The target is a polyprotein, or possibly a single domain of one. Its binding site is a surface of β-strands bearing aliphatic and aromatic side chains, bordered by polar loops and an acidic helical segment.

Target sequence: MNTYKSQKYTNLPGFENVGALQLNNSLWLYVNDAATVVHRDDYSCDPSFLYECNNWAAKNGGVKIV

The starting design is a helical minibinder of 92 residues: SPSPEEEAKALRKLVRRLKRGEGSVEEIERRSEKLPFNNLADVAAEVVKGSSRMARRVIEVMLAIEGMSEEEKAKALRKIIVKLLREIVAAQ

Folding the sequences together gives this model.
Amino acid sequence: MNTYKSQKYTNLPGFENVGALQLNNSLWLYVNDAATVVHRDDYSCDPSFLYECNNWAAKNGGVKIV
Amino acid sequence: SPSPEEEAKALRKLVRRLKRGEGSVEEIERRSEKLPFNNLADVAAEVVKGSSRMARRVIEVMLAIEGMSEEEKAKALRKIIVKLLREIVAAQ
Repeated sequence: MNTYKSQKYTNLPGFENVGALQLNNSLWLYVNDAATVVHRDDYSCDPSFLYECNNWAAKNGGVKIV
Repeated sequence: SPSPEEEAKALRKLVRRLKRGEGSVEEIERRSEKLPFNNLADVAAEVVKGSSRMARRVIEVMLAIEGMSEEEKAKALRKIIVKLLREIVAAQ
């Protein structure tokens, strides 16, 4: 197995503790007990999509990297 | 024949209709059978939209199947998609 076949697991950029799985057109977010998915097609542009991801993270216990 | 991307978009529409009480889980199950893992992930996003509990369940499956073959990962994701859809219909 190599990393090409792995799901992309990272922390959400800008947060210490928010897990993120980027799969095709969606970003799956989780922190503590909370989880969500944000689909790129629901947004007209990248900034709006990213704003929702960051907003959800901040509201659900994400700890910003200063 | 439609591309996997076009089929995933069609299935996302069918999921939205199913959440409104229209259509059947069987149609979605049948049409998703050959979709690659990444395209199934787009369908799963529509299934779990608005539900933290369902999103968590899908994330746990995705983390647990890391390292499996693409075919095995697709099978696992399709299975949880169908299970969640049946739960949604049962709650209607």

All structures and outcomes described here come from computation rather than measurement. Each round mutates the best design so far, and only improvements are carried forward.

## Round 1: A45W/M62Y

Binder Ala45 rests on target Val37, while Met62 contacts Leu21, Leu23 and Trp28 and makes a backbone hydrogen bond to Gln7. Carrying A45W/M62Y, the modeled complex appears far less stable than the starting one. Trp45 reaches target His39, but the Gln7 bond and a salt bridge to target Asp41 disappear. The added bulk probably disturbs the fit, though neither mutation is tested alone.

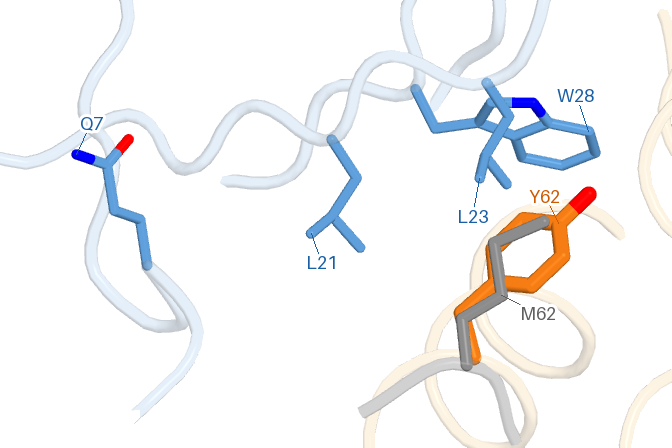
M62Y beside target Gln7, Leu21, Leu23 and Trp28, with the old side chain gray, the new one orange and target residues blue. Each close-up shows one of several predicted models, with close polar atoms joined by dashes; a bond that most other predictions lack is treated as absent in the text.

## Round 2: E5D

Binder Glu5, in helix 1, hydrogen-bonds to target Asn25. In mutant E5D, predicted binding is preserved. The shorter aspartate only grazes target Asn24, suggesting that the bond is dispensable.

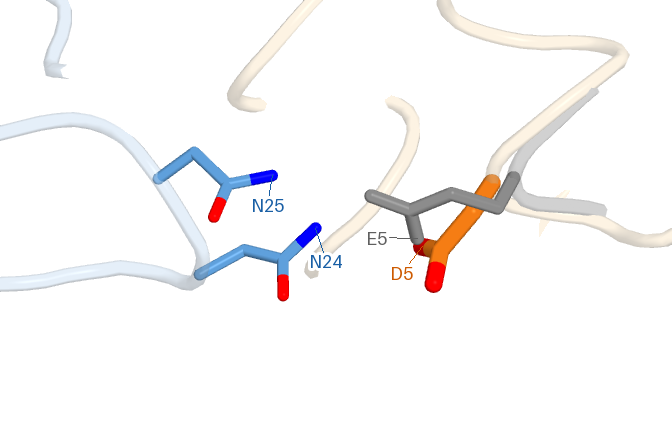
E5D near target Asn24 and Asn25.

## Round 3: R56K

Binder Arg56, in helix 4, hydrogen-bonds to the backbone of target Asn32. With R56K, binding holds steady, per the model. Lysine forms a hydrogen bond and salt bridge with target Asp33 and touches Ala35, apparently an even trade.

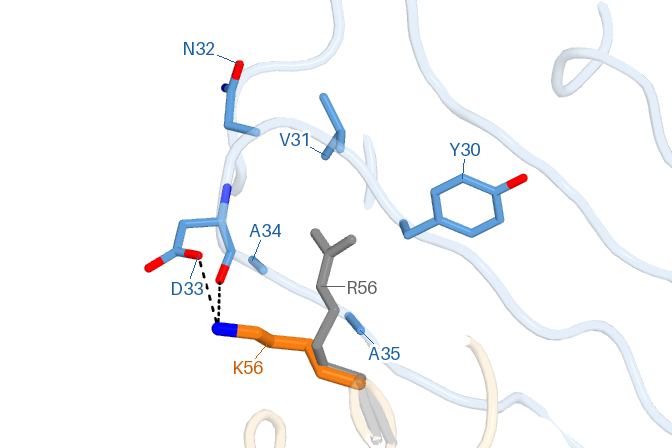
R56K with target Asn32, Asp33 and Ala35.

## Round 4: A41G

Binder Ala41, in helix 3, lies against target Leu23. For A41G, the result is a gain in predicted binding, and the mutation is kept. The glycine backbone hydrogen-bonds to target Ser26, although neighboring residues give up some contact with target Asn24 and Asn25. Removing the methyl group may let the helix settle closer.

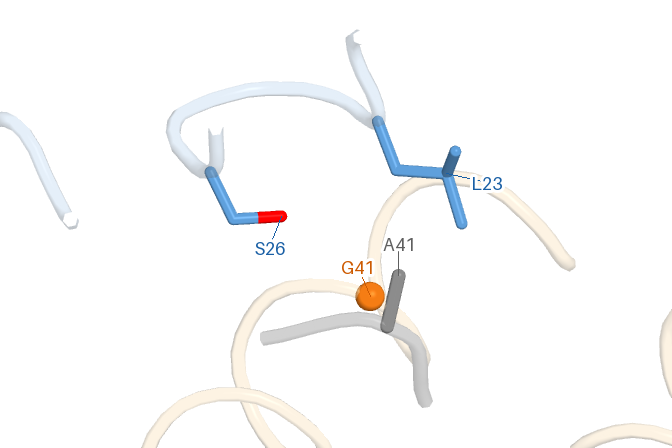
A41G with target Leu23 and Ser26.

## Round 5: A44M/A45F

Binder Ala44 and Ala45 touch target Trp28 and Val37, respectively. When A44M/A45F is modeled, the complex is greatly destabilized. Both contacts persist and Phe45 extends to target Val38 and His39, but the Ser26 bond and a salt bridge to target Asp42 are lost. The larger side chains may wedge helix 3 away.

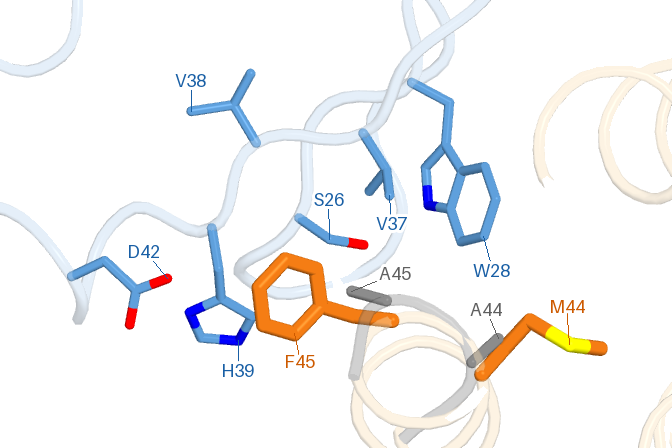
A44M/A45F with target Trp28, Val37, Val38 and His39.

## Round 6: E5Q/R12H

Binder Glu5 now only brushes target Asn24, whereas Arg12 lies on His39 and forms salt bridges with target Asp41 and Asp42. The E5Q/R12H variant is predicted to bind more weakly than the best design so far. Gln5 has no lasting contact, and His12 scarcely reaches His39. Loss of the charge pairs is the likeliest cause, though it is not isolated.

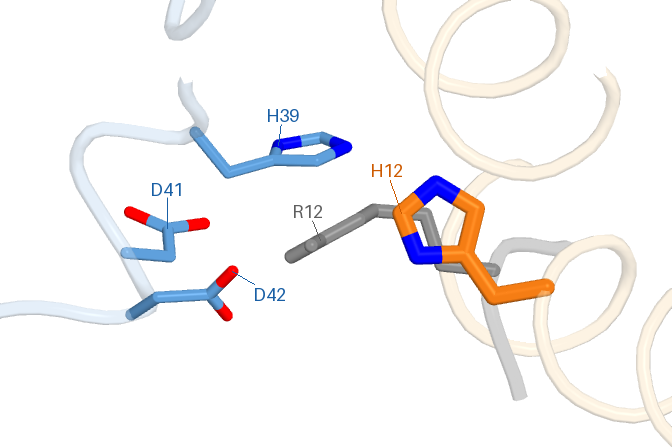
R12H with target His39, Asp41 and Asp42.

## Round 7: F37Y/V48A

In helix 3, binder Phe37 contacts target Leu23, and Val48 contacts Trp28. Carrying F37Y/V48A, the modeled complex appears more stable, so both mutations join A41G. Tyr37 retains Leu23 and adds packing and a hydrogen bond with target Gln7. Ala48 still touches Trp28, as binder Ala55 now does, while the Ser26 bond lapses. The new hydroxyl, the smaller side chain or both could be responsible.

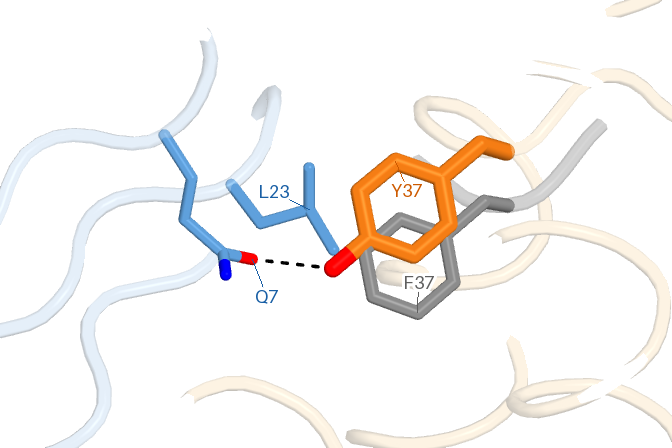
F37Y with target Gln7 and Leu23.

## Round 8: G41N/I59V

Binder Gly41 now skims target Leu23, Ser26 and Trp28, and Ile59 sits against Trp28 and Tyr30. In mutant G41N/I59V, predicted binding is sharply diminished. Asn41 touches Leu23 and hydrogen-bonds to Trp28, while Val59 keeps both aromatic partners. The contacts do not explain so large a loss, though crowding at 41 or thinner packing at 59 might.

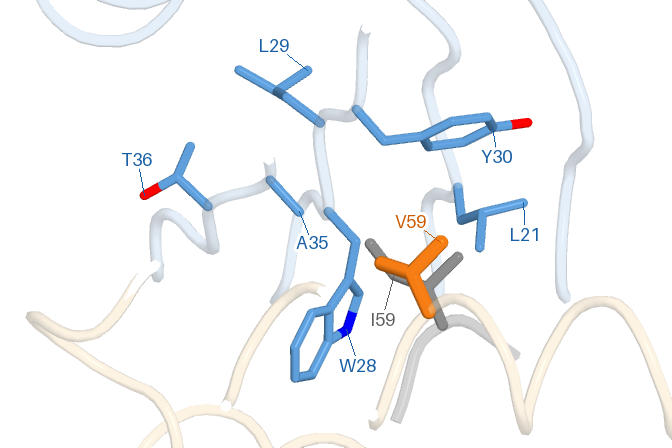
I59V with target Trp28 and Tyr30.

## Round 9: S52H

Binder Ser52, in helix 4, hydrogen-bonds to the backbone of target Ala35. With S52H, computed binding holds steady. Histidine leans on target Ala34 instead, perhaps offsetting the lost bond.

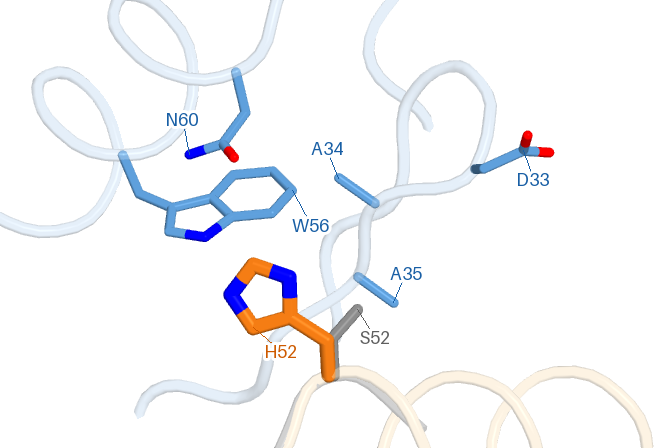
S52H with target Asp33, Ala34 and Ala35.

## Round 10: L77K

Binder Leu77, in helix 5, lies just within reach of target Leu23. For L77K, the result is a loss in predicted binding. Lysine makes equally marginal contact, so the cause is unclear, but a charge may be costly beside this nonpolar patch.

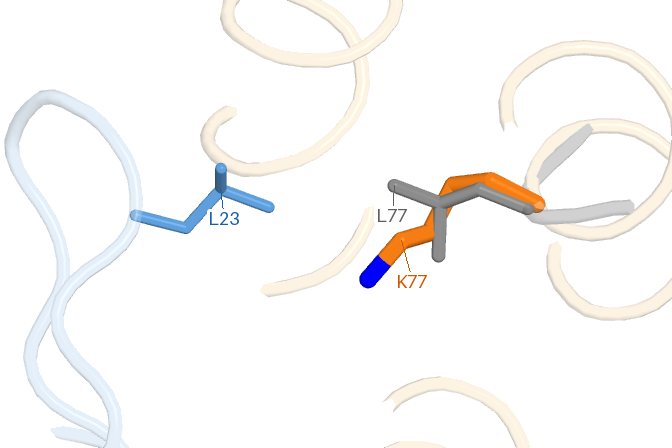
L77K near target Leu23.

## Round 11: A48Y/A55M

Binder Ala48 and Ala55 both touch target Trp28, and Ala55 also meets Ala35 and Thr36. When A48Y/A55M is modeled, the complex is severely destabilized. No reliable binding arrangement emerges, so new contacts cannot be assigned. There is probably too little room around Trp28 for this larger pair.

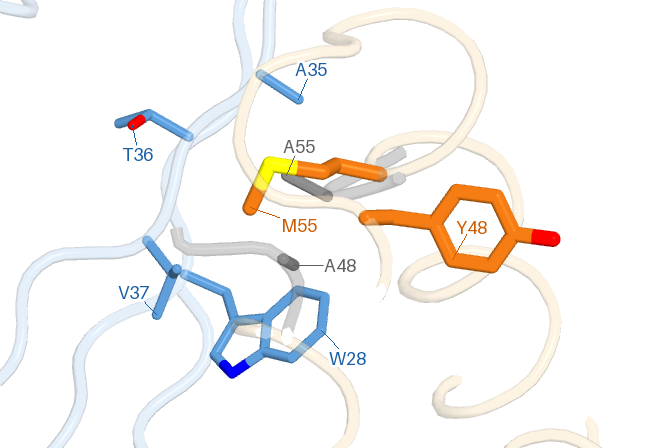
A48Y/A55M with target Trp28, Ala35, Thr36 and Val37.

## Round 12: K73R

Binder Lys73, in helix 5, grazes target Ser6. The K73R variant is predicted to bind about as well as the best design so far. Arginine finds no steady partner, consistent with a peripheral position.

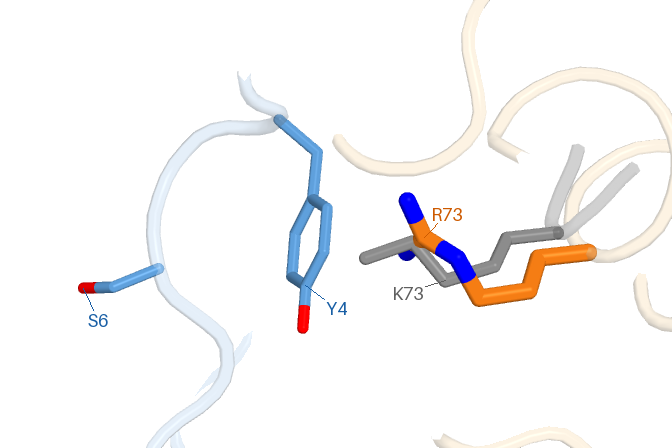
K73R near target Tyr4 and Ser6.

## Round 13: E66F

Binder Glu66, in a loop, makes only glancing contact with target Gln7. Carrying E66F, the modeled complex appears about as stable as before. Phenylalanine engages Gln7 no further, so its ring probably finds little surface to cover.

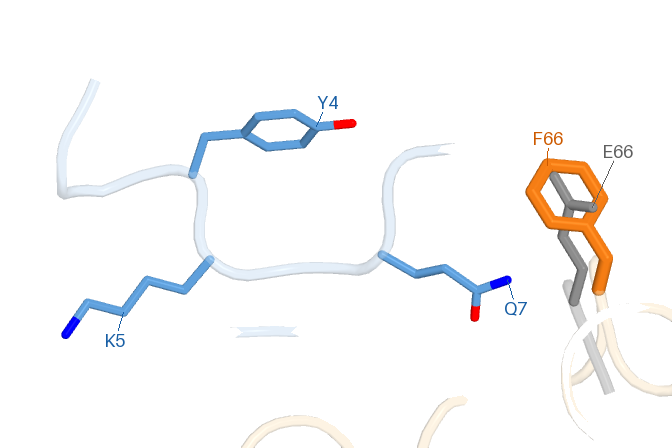
E66F near target Tyr4, Lys5 and Gln7.

## Round 14: L77T

Binder Leu77, at the fringe of target Leu23, now becomes threonine. In mutant L77T, predicted binding is preserved. Thr77 has no lasting target contact, which suggests that the lysine penalty comes from charge or length rather than from losing leucine.

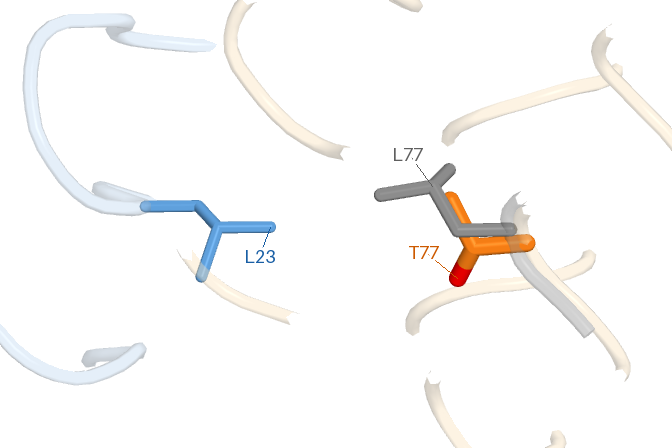
L77T near target Leu23.

## Round 15: S52N/M62I

Binder Ser52 bonds to the backbone of target Ala35; Met62 contacts Leu21 and Trp28 and makes a backbone bond to Gln7. With S52N/M62I, binding holds steady, per the model. Asn52 keeps its bond, while Ile62 loses Gln7 but adds target Leu23 to its packing. Both replacements seem to fill much the same roles as the originals.

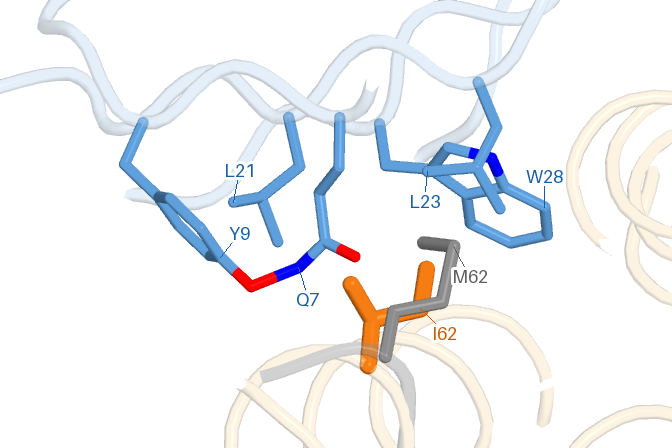
M62I with target Gln7, Leu21, Leu23 and Trp28.

## Round 16: L63H

Binder Leu63, in helix 4, rests on target Leu21. For L63H, the predicted result is parity with the best design so far. Histidine contacts target Tyr9 and hydrogen-bonds to Tyr30, plausibly compensating for the lost aliphatic contact.

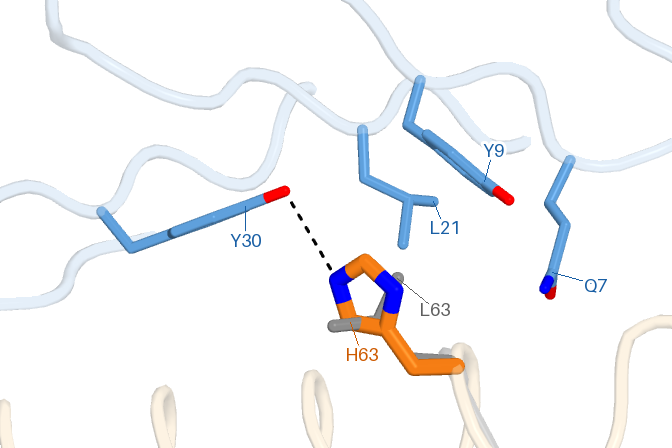
L63H with target Tyr9, Leu21 and Tyr30.

## Round 17: K9A/G67S

Binder Lys9, in helix 1, hardly reaches target Asp41, and the binder's loop residue Gly67 has no steady target partner. When K9A/G67S is modeled, the complex is essentially unaffected. Neither new residue engages the target. Binder Arg12 loses its bridge to Asp41, so that link alone seems expendable.

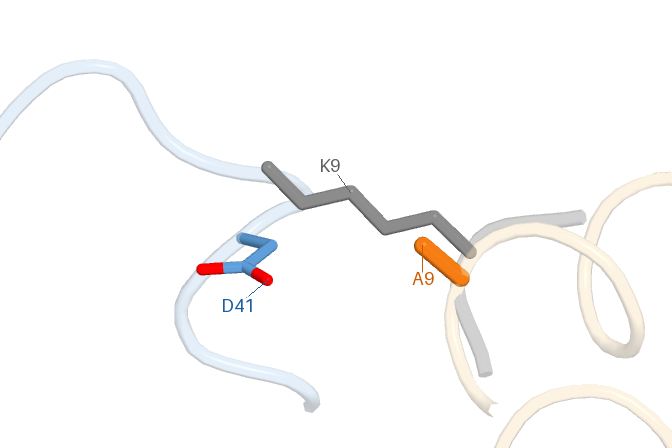
K9A near target Asp41.

## Round 18: Y37F/A55K

Binder Tyr37 contacts target Leu23 and hydrogen-bonds to Gln7, while Ala55 nestles against Trp28, Ala35 and Thr36. The Y37F/A55K variant is predicted to be a weaker binder than the best design so far. Phe37 keeps only Leu23, Lys55 lies on target Thr36 and Val37, and binder Ser52 loses its hydrogen bond. Both the missing hydroxyl and the long, charged lysine may contribute.

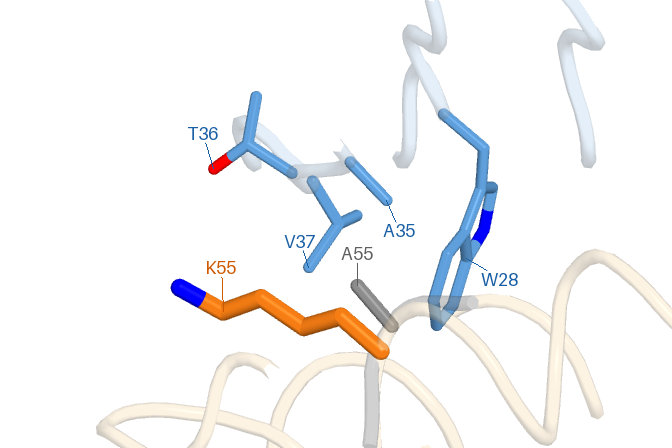
A55K with target Trp28, Ala35, Thr36 and Val37.

## The final design

The best design overall carries F37Y/A41G/V48A. It is predicted to bind far better than the start, and its interface is modeled with confidence.

Final sequence: SPSPEEEAKALRKLVRRLKRGEGSVEEIERRSEKLPYNNLGDVAAEVAKGSSRMARRVIEVMLAIEGMSEEEKAKALRKIIVKLLREIVAAQ

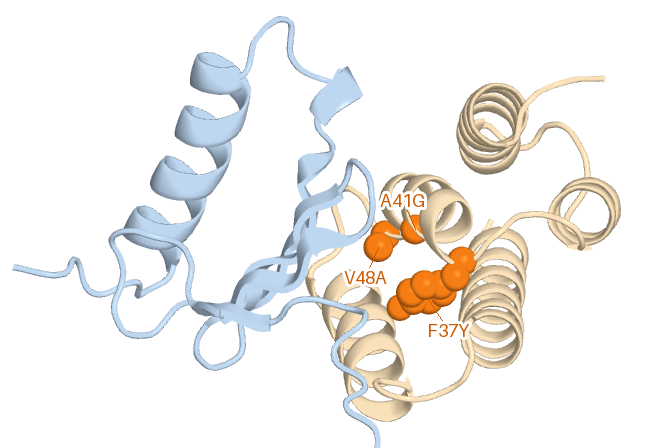
The final complex, with the target pale blue, the binder pale orange and the side chains that differ from the start as orange spheres.

## What the target wants

The predictions favor a binder whose helices 3 and 4 lie close against the target's strands. Small residues suit this face, with glycine at binder position 41 and alanine at 44, 45, 48 and 55. Larger nonpolar side chains at 58, 59 and 62 complete the packing around target Leu21, Trp28 and Tyr30.

At the rim, the favored design uses Tyr37 to reach target Gln7, and Arg12 to pair with target Asp41 and Asp42. The binder's own Asp42 hydrogen-bonds to target Asn24, Asn25 and His39, and its Lys49 pairs with target Asp42, although neither binder position is varied here. Binder positions 52, 56, 63, 66 and 73 tolerate the substitutions tried.

The predictions disfavor lysine at 77 and, on the evidence of paired mutations only, replacing Arg12. Above all, they argue against bulk on the close-fitting face: every pair of mutations that enlarges position 41, 44, 45, 48 or 55 lowers predicted binding, even when it adds contacts.